The starting design was a nanobody of 120 residues, modelled against a head-tail adaptor protein from Salinibacter ruber.

Target sequence: MRLDERVTKLEKSVQTNQYGEKQVTYSESETVFAQVTRGTPSESRTAGREEETTSLTVVMRTSAAEGVTREDRLRWQGDDLEVQGRISNPDRSGFVTLETTRVR

Starting nanobody: QVQLQESGGGLVQAGGSLRLSCAASGSTFNIVDYGWYRQAPGKQRELVAHSLRGRKPKYADSVKGRFTISRDNAKNTVYLQMNSLKPEDTAVYYCNALKRRTADTYRDYWGQGTQVTVSS

In silico complex, binder last:
């Protein structure tokens, strides 16, 4: 398996300002190598615009995926990806498959 | 830990050439890759060129055949030779170094960037 893509884990920071409003920021924490594969765009509702709603499959080594769970975010090629699910791959021990969707 | 200083940016007419330099200092012994990225106003930062783990360089499609990344290990310096420049190449160019933290995780280091402006 070729893990040729750089993927950066994001760390969520939530602060409540003095007016009670929640402020969410994301900062880069560490980078891992991964395989990133585009899914087939079956959601053609937004096809033909620059907006992408395509799901992305991100495969990385198990140790690289440590602590990554649903709703965590990753950054790849300047786009933020939200983790939708995590699958241990029984056919390729030592690798984890993350199902993600592009956020921005 | 790692400091990156870009130089060589400036204003150039379309069709011209520039050579960017990035000098690395500090704790550089575990750097596994250097790369160049760019960010135009209102756009996301994008990869221009990098050499992953000493393999053949990879380039963005928009710059293939025009840009060349190279490295001088004696000077701890990485270069980006930019030929046949187009107005679309106008951006702030950032040097990046990827340093190993564990067997499978890495830390990015970024320079402050250097402006490249290509006029018609």
């Amino acid at each position: 398996m070729r893990l040729d893509e750089r993927v950066t884990k994001l760390e969520k920071s939530v602060q409540t300002n003095q007016y009670g409003e929640k402020q969410v920021t994301y900062s880069e924490s560490e980078t891992v190598f991964a395989q990133v594969t585009r899914g087939t765009p079956s959601e053609s509702r937004t096809a033909g615009r620059e907006e992408e709603t395509t799901s992305l499959t991100v495969v990385m080594r198990t140790s690289a995926a440590e602590g990554v769970t649903r709703e965590d975010r990753l950054r790849w090629q300047g786009d933020d990806l939200e983790v939708q699910g995590r699958i241990s791959n029984p056919d390729r021990s030592g690798f984890v498959t993350l199902e993600t969707t592009r956020v921005r | 830990q790692v400091q990156l200083q870009e130089s060589g940016g400036g204003l150039v007419q379309a069709g011209g050439s520039l050579r960017l330099s990035c000098a690395a200092s500090g704790s550089t012994f575990n750097i596994v890759d250097y790369g160049w990225y760019r960010q135009a106003p209102g756009k996301q930062r994008e990869l221009v060129a990098h050499s992953l783990r000493g393999r053949k360089p990879k380039y963005a499609d928009s710059v293939k055949g025009r840009f060349t990344i190279s490295r001088d290990n004696a000077k701890n310096t990485v270069y980006l030779q930019m030929n046949s420049l187009k107005p679309e190449d106008t951006a702030v160019y950032y040097c990046n170094a990827l340093k190993r933290r564990t067997a499978d995780t890495y830390r990015d280091y970024w320079g402050q960037g250097t402006q490249v402006t290509v006029s018609s």

Residues are numbered sequentially along each chain, rather than by an antibody scheme. Every structure and binding outcome described here came from computation, not from experiment.

The nanobody sat mainly against target strands bearing Arg6, Glu30, Thr31 and Phe33. Target Arg6 formed salt bridges with binder Asp33 and Asp108 and hydrogen bonds with binder Tyr37 and Asn96. Target Phe33 lay against Leu52 and Arg53 of the binder's second complementarity-determining region (CDR2), and against Leu98 and Tyr106 of CDR3. The CDR3 loop also reached target Glu30, Thr31, Arg61, Ser63 and Ala64, while framework Gln44 met the target loop at Gly78. Each variant was made from the running best, initially this design, and compared with it.

## Variant 1: tyrosine 106 to serine

Binder Tyr106, in CDR3, made a backbone-to-backbone hydrogen bond with target Thr31 and rested against Thr31 and Phe33. With serine in its place, predicted binding was far weaker, and the mutation was discarded. The model could no longer place the nanobody reliably. Serine has the same backbone groups, so the likelier cause was loss of the ring that covered this patch of the target.

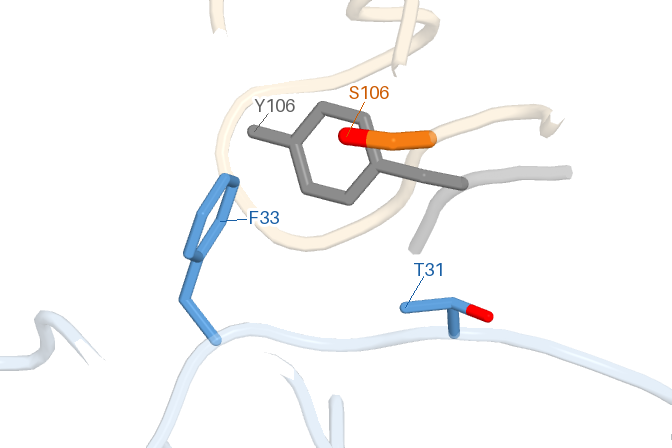
Tyrosine 106 to serine near target Thr31 and Phe33, with the old side chain in gray, the new one in orange and target residues in blue, as in all the close-ups. Each close-up shows one of several predicted models, with close polar atoms joined by dashes; a bond that most other predictions lack is treated as absent in the text.

## Variant 2: tyrosine 106 to phenylalanine

This mutation removed only the hydroxyl from the ring lying on target Thr31 and Phe33. It was predicted to be neutral, and tyrosine was retained. Phe106 kept the backbone hydrogen bond and the same packing, although binder Leu52 lost contact with Phe33. The hydroxyl appeared to contribute little.

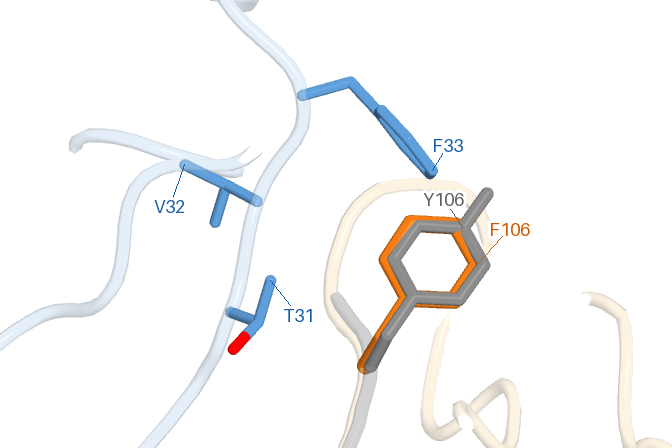
Tyrosine 106 to phenylalanine, with target Thr31, Val32 and Phe33.

## Variant 3: leucine 98 to asparagine

Binder Leu98, also in CDR3, nestled against target Arg6, Thr31 and Phe33. The asparagine variant ranked far lower and was dropped. No dependable binding mode emerged. Asparagine is roughly similar to leucine in shape, but its amide is costly to bury without hydrogen-bond partners, and it probably suited this largely nonpolar contact poorly.

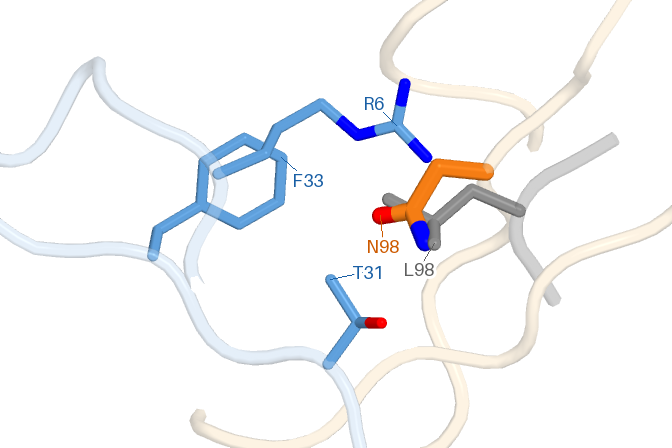
Leucine 98 to asparagine, with target Arg6, Thr31 and Phe33.

## Variant 4: leucine 98 to valine

The leucine between target Arg6, Thr31 and Phe33 was next exchanged for a smaller hydrophobic residue. This was expected to reduce affinity greatly, so leucine stayed. The placement of the nanobody was again uncertain. Valine is a carbon shorter and branches nearer the backbone, which suggests that the site required leucine's reach and shape as well as its nonpolar character.

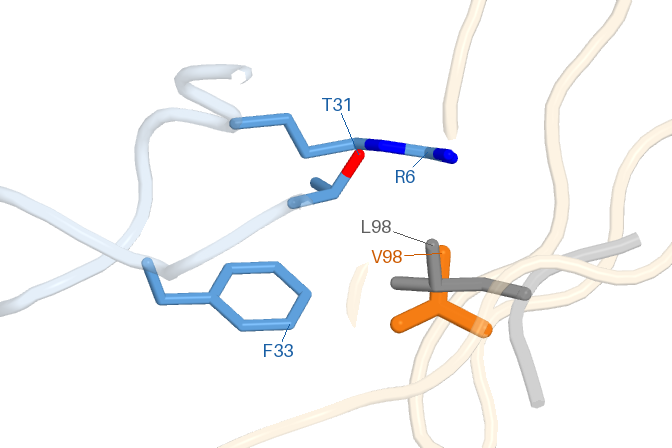
Leucine 98 to valine, with target Arg6, Thr31 and Phe33.

## Variant 5: tyrosine 106 to methionine

Methionine, long and flexible, replaced the binder ring that lay against target Thr31 and Phe33. By the model, the variant was much less likely to bind, and it was set aside. It gave no trustworthy complex to inspect. Since phenylalanine had been tolerated, the position seemed to call for a flat, rigid ring rather than hydrophobic bulk alone.

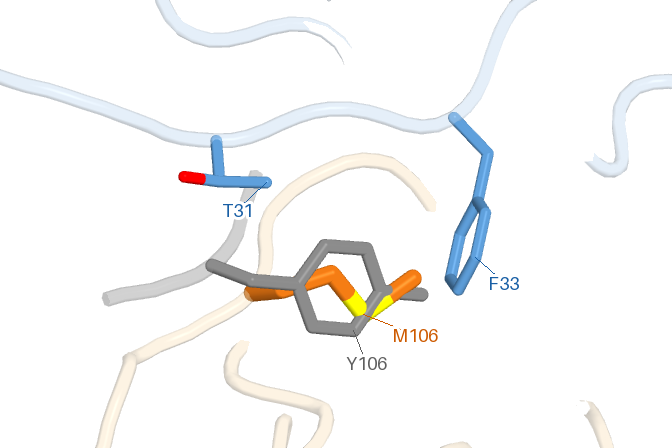
Tyrosine 106 to methionine, with target Thr31 and Phe33.

## Variant 6: tyrosine 106 to threonine

Threonine, a residue common in strands, was tried where binder Tyr106 paired with the backbone of target Thr31 and touched Phe33. The mutation was predicted to be strongly deleterious and was not kept. The model failed to settle on an arrangement. A preference for strand geometry apparently could not make up for the missing aromatic surface.

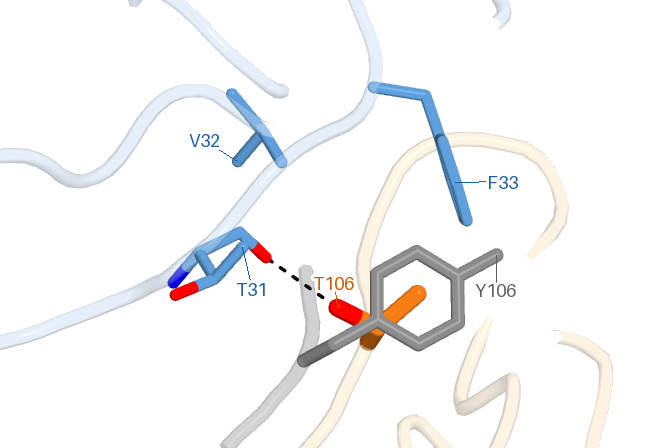
Tyrosine 106 to threonine, with target Thr31, Val32 and Phe33.

## Variant 7: alanine 103 to glutamate

Binder Ala103, in CDR3, had no persistent contact with the target. The glutamate variant ranked higher and became the running best. Glu103 made no lasting contact either, but the backbone of binder Tyr34 gained a hydrogen bond to target Arg6. The contacts did not explain how a change at 103 produced this, and an indirect effect on loop conformation is only a possibility.

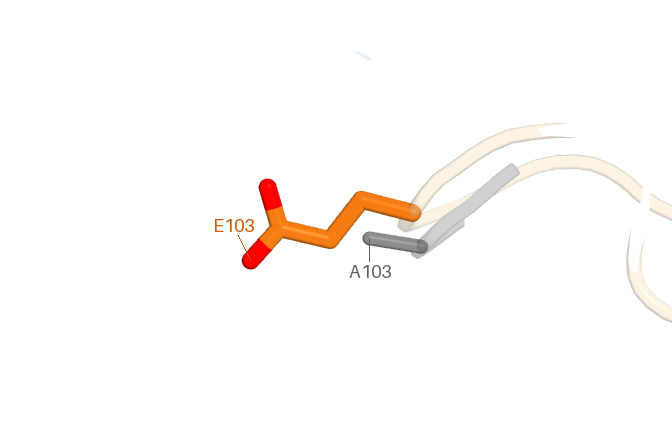
Alanine 103 to glutamate, with no target residue close enough to be drawn.

## Variant 8: arginine 101 to lysine

In CDR3, binder Arg101 formed a salt bridge with target Glu30. Predicted binding was stronger with lysine, and the mutation was carried forward alongside Glu103. Lys101 made the same salt bridge, so the contacts offered no clear reason for the gain. Its compact charged tip may have fitted beside the carboxylate more easily than arginine's broad guanidinium group.

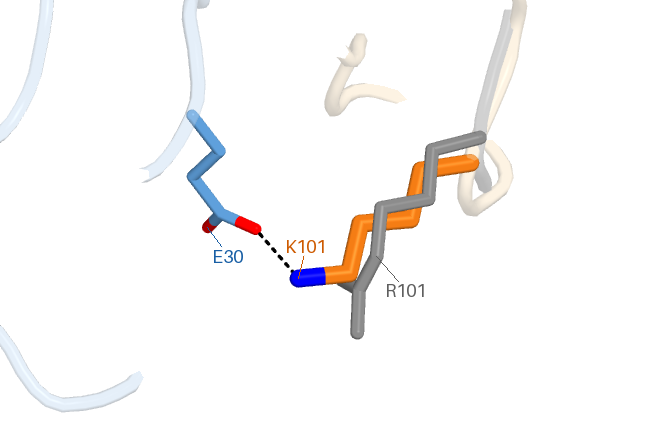
Arginine 101 to lysine, with target Glu30.

## Variant 9: glycine 35 to phenylalanine

Binder Gly35, in CDR1, only grazed target Arg6. Introducing phenylalanine was expected to reduce affinity sharply, and glycine was retained. The variant could not be docked with any certainty. Position 35 lies amid the binder residues surrounding Arg6, so a large ring probably took up space that the arginine or its partners needed.

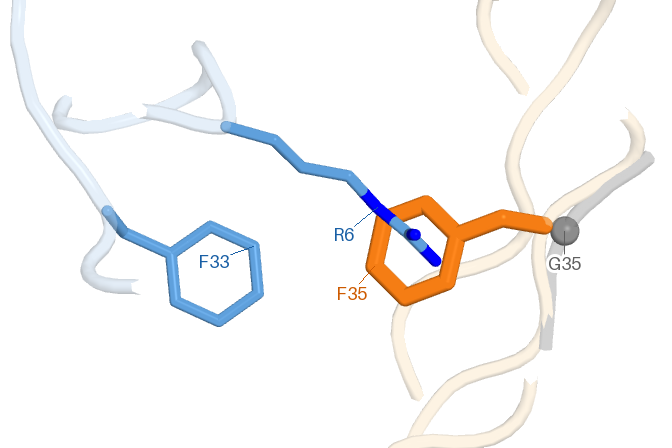
Glycine 35 to phenylalanine, with the variant laid onto the earlier design's pose beside target Arg6 and Phe33.

## Variant 10: aspartate 108 to glycine

In the running best, Asp108 of CDR3 was hydrogen-bonded to target Thr31. In the starting design it had also formed a salt bridge with target Arg6 and sat near the like charge of Glu28. The mutation to glycine was predicted to be beneficial, and this variant became the running best.

Gly108 had no stable contact with the target, but the surrounding interface shifted. Binder Gln44 gained a hydrogen bond to target Asp80, binder Leu47 met Gln77, and binder Leu52 met Asp4. Meanwhile, binder Asp104 and Thr105 lost their packing against target Ser63 and Val32, respectively. Removing a negative charge near Glu28, or loosening the loop, may have let the nanobody seat itself better.

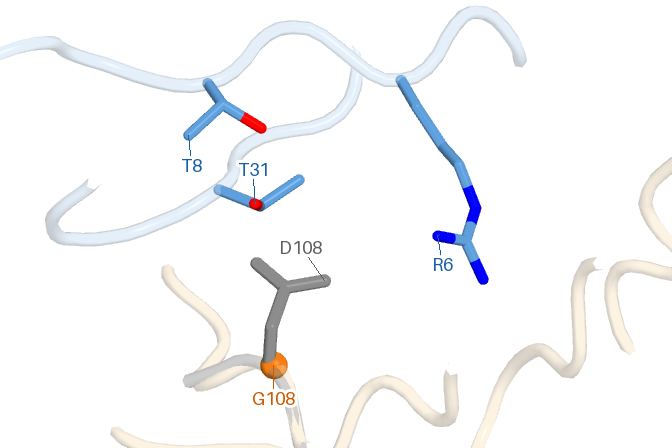
Aspartate 108 to glycine, with target Arg6, Thr8 and Thr31.

## Variant 11: asparagine 96 to lysine

Binder Asn96, at the base of CDR3, was hydrogen-bonded to target Arg6. The lysine variant ranked lower and was not adopted.

Lys96 formed a salt bridge with target Glu28 instead. Binder Trp110 also gained a hydrogen bond to Glu28, binder Asp104 a salt bridge with Arg61, and binder Asp33 moved its packing from Phe33 to Arg6. However, binder Tyr37 lost its hydrogen bond to Arg6, and binder Leu52 parted from Asp4. The new charge pairs apparently did not repay the disruption around target Arg6.

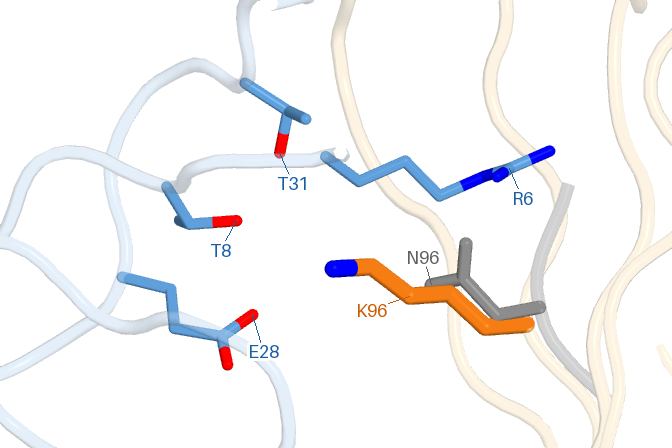
Asparagine 96 to lysine, with target Arg6, Thr8, Glu28 and Thr31.

## Variant 12: threonine 105 to arginine

Binder Thr105, in CDR3, leaned against target Glu30. Arginine left predicted binding essentially unchanged, so threonine remained. Arg105 preserved that packing, touched target Ala64 and formed salt bridges with Glu30 and Glu66, but it also approached the positive charge of target Lys9. This repulsion, together with the cost of ordering a long side chain, may have cancelled the gains.

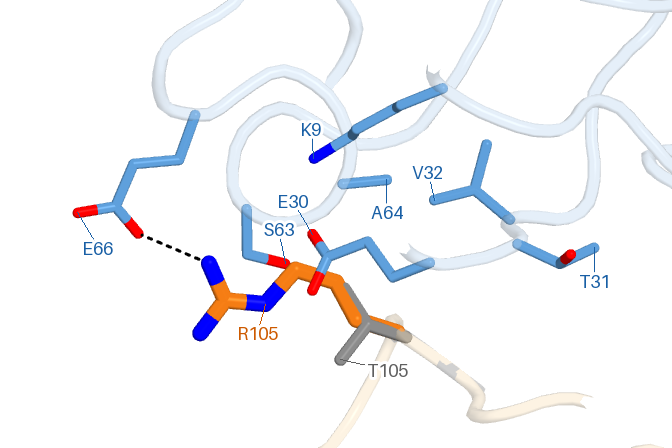
Threonine 105 to arginine, with target Lys9, Glu30, Thr31, Val32, Ser63, Ala64 and Glu66.

## Variant 13: leucine 98 to tyrosine

A larger, aromatic side chain was placed where binder Leu98 touched target Arg6, Thr31 and Phe33. The model judged this variant far less likely to bind, and it was rejected. No well-defined complex was obtained, perhaps because the ring overfilled the space. With polar, smaller and larger replacements all faring poorly, the site appeared closely matched to leucine.

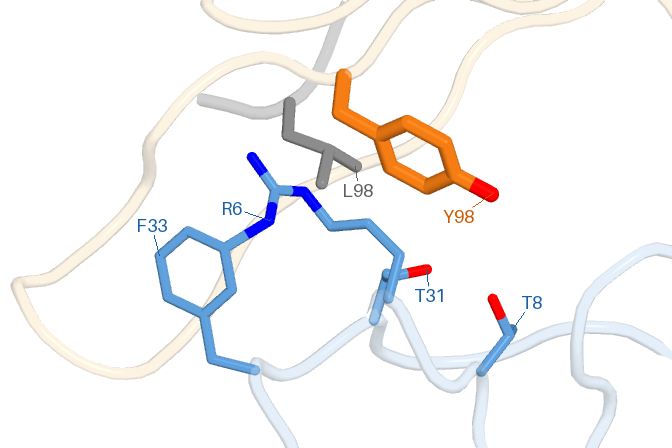
Leucine 98 to tyrosine, with target Arg6, Thr8, Thr31 and Phe33.

## Variant 14: tyrosine 106 to phenylalanine

This mutation was repeated in the background of Lys101, Glu103 and Gly108, where binder Tyr106 still engaged target Thr31 and Phe33. The variant ranked about level with the running best, which was kept. Phe106 reproduced both the packing and the backbone hydrogen bond. Agreement between the two backgrounds strengthened the inference that the ring mattered and the hydroxyl was dispensable.

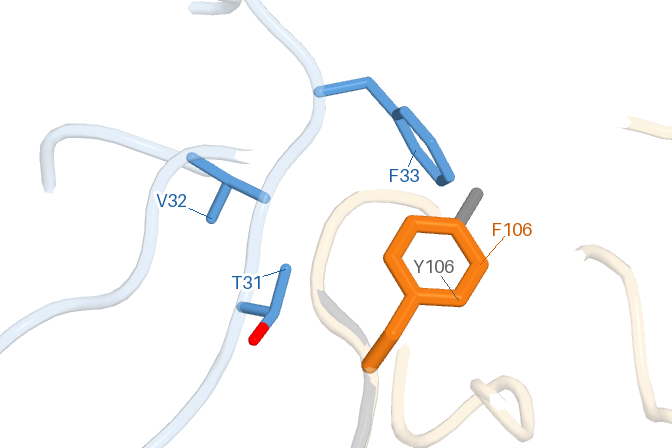
Tyrosine 106 to phenylalanine in the later background, with target Thr31, Val32 and Phe33.

## Variant 15: asparagine 96 to histidine

Histidine replaced the binder amide that was hydrogen-bonded to target Arg6. Predicted binding became much weaker, and asparagine stayed. His96 held no consistent contact with the target. Binder Trp110 gained a hydrogen bond to Glu28 and binder Asp33 shifted its packing from Phe33 to Arg6, while binder Gln44 lost its hydrogen bonds to Gly78 and Asp80. Histidine can accept a hydrogen bond, but its bulkier ring probably could not match the amide's geometry.

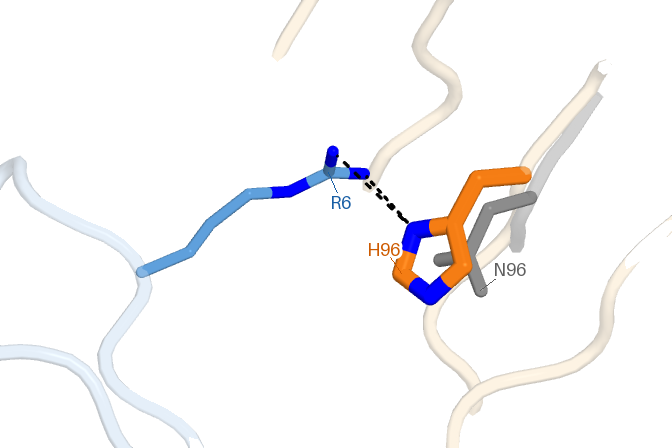
Asparagine 96 to histidine, with target Arg6.

## Variant 16: asparagine 96 to glycine

Here the binder side chain that bonded to target Arg6 was removed altogether. The variant ranked far lower and was discarded. Gly96 did not engage the target, and although binder Asp33 gained packing against Arg6, binder Gln44 again let go of Gly78 and Asp80. Glycine cannot crowd the site, so loss of the hydrogen bond to Arg6 was the most plausible cause common to all three replacements. Lysine may have suffered least because it found Glu28.

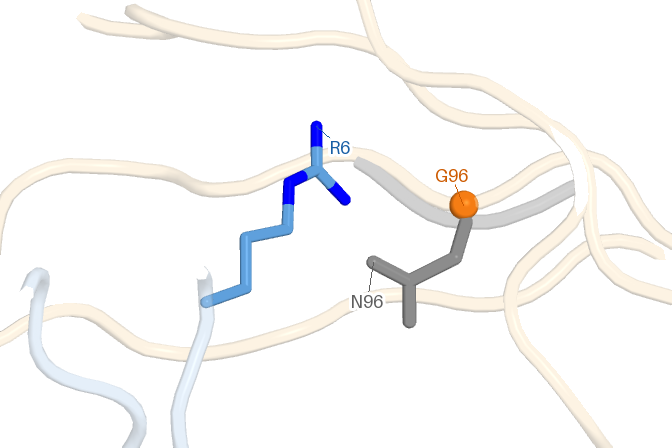
Asparagine 96 to glycine, with target Arg6.

## Variant 17: threonine 105 to glycine

Binder Thr105, resting on target Glu30, was reduced to glycine. The mutation was predicted to be deleterious and was not carried forward. Gly105 merely brushed target Glu30, Thr31 and Val32. Binder Asp104 gained a salt bridge with Arg61, but binder Lys101 lost its own with Glu30. Since arginine had been tolerated, position 105 seemed to need a side chain that could lie against Glu30 and steady the loop.

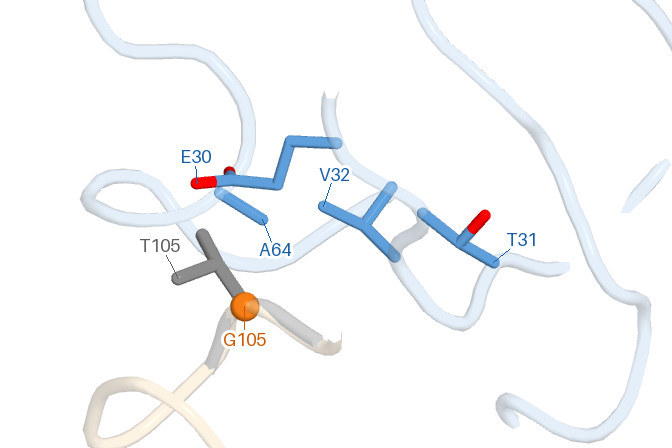
Threonine 105 to glycine, with target Glu30, Thr31, Val32 and Ala64.

## Variant 18: histidine 50 to glutamate

Binder His50, in CDR2, lay against target Arg6. Glutamate was expected to reduce affinity substantially, and histidine was retained.

Despite their opposite charges, Glu50 made only glancing contact with Arg6. Binder Val32 and Asp33 lost their packing on target Phe33, and binder Gln44 its hydrogen bond to Gly78. New links from binder Asp104 to Arg61 and from Trp110 to Glu28 did not compensate. The histidine ring probably gave Arg6 a supporting surface, whereas a carboxylate may have been repelled by nearby target Asp4.

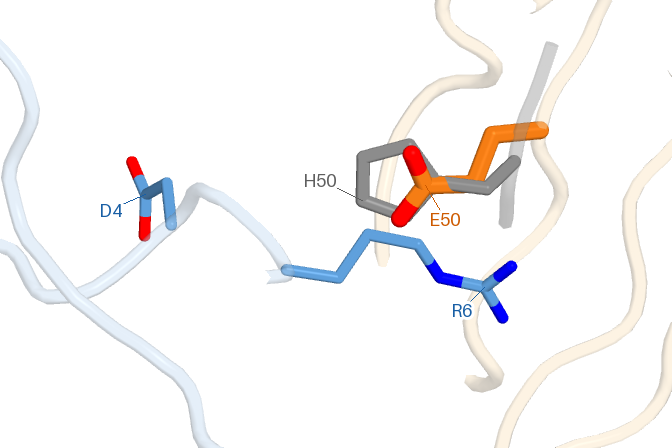
Histidine 50 to glutamate, with target Asp4 and Arg6.

## The final design

The best design overall was variant 10, which combined alanine 103 to glutamate, arginine 101 to lysine and aspartate 108 to glycine. It ranked far higher than the starting design and its interface was modelled with confidence, though whether it really binds is unknown.

Final nanobody: QVQLQESGGGLVQAGGSLRLSCAASGSTFNIVDYGWYRQAPGKQRELVAHSLRGRKPKYADSVKGRFTISRDNAKNTVYLQMNSLKPEDTAVYYCNALKRKTEDTYRGYWGQGTQVTVSS

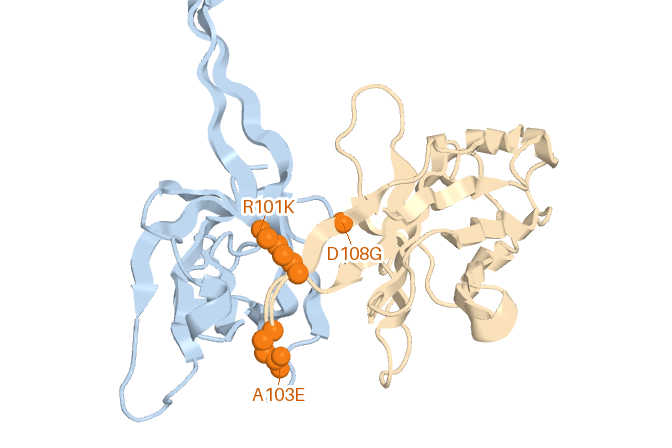
The whole final complex, with the target in pale blue, the binder in pale orange and the side chains that differ from the start as orange spheres.

## What the target wants from a binder

The predictions favored a close fit around target Arg6, Thr31 and Phe33. At Arg6, this meant the hydrogen-bonding amide of binder Asn96, the ring of His50 and the room left by Gly35, supported by Asp33 and Tyr37, which were not varied. Over Thr31 and Phe33, it meant leucine at binder position 98 and an aromatic ring at 106, either tyrosine or phenylalanine.

Toward the edge, the predictions favored lysine over arginine at binder position 101 as the partner for target Glu30, with threonine or arginine at 105 lying against the same residue. Glutamate at 103 and glycine at 108 were preferred to the original residues, although neither made steady contact with the target.

The changes to avoid, by the model, were nonaromatic residues at 106, departures from Leu98 or Asn96, bulk at 35, an acid at 50 and glycine at 105. New salt bridges did not by themselves strengthen predicted binding, and were a poor exchange for the packing and hydrogen bonds around target Arg6.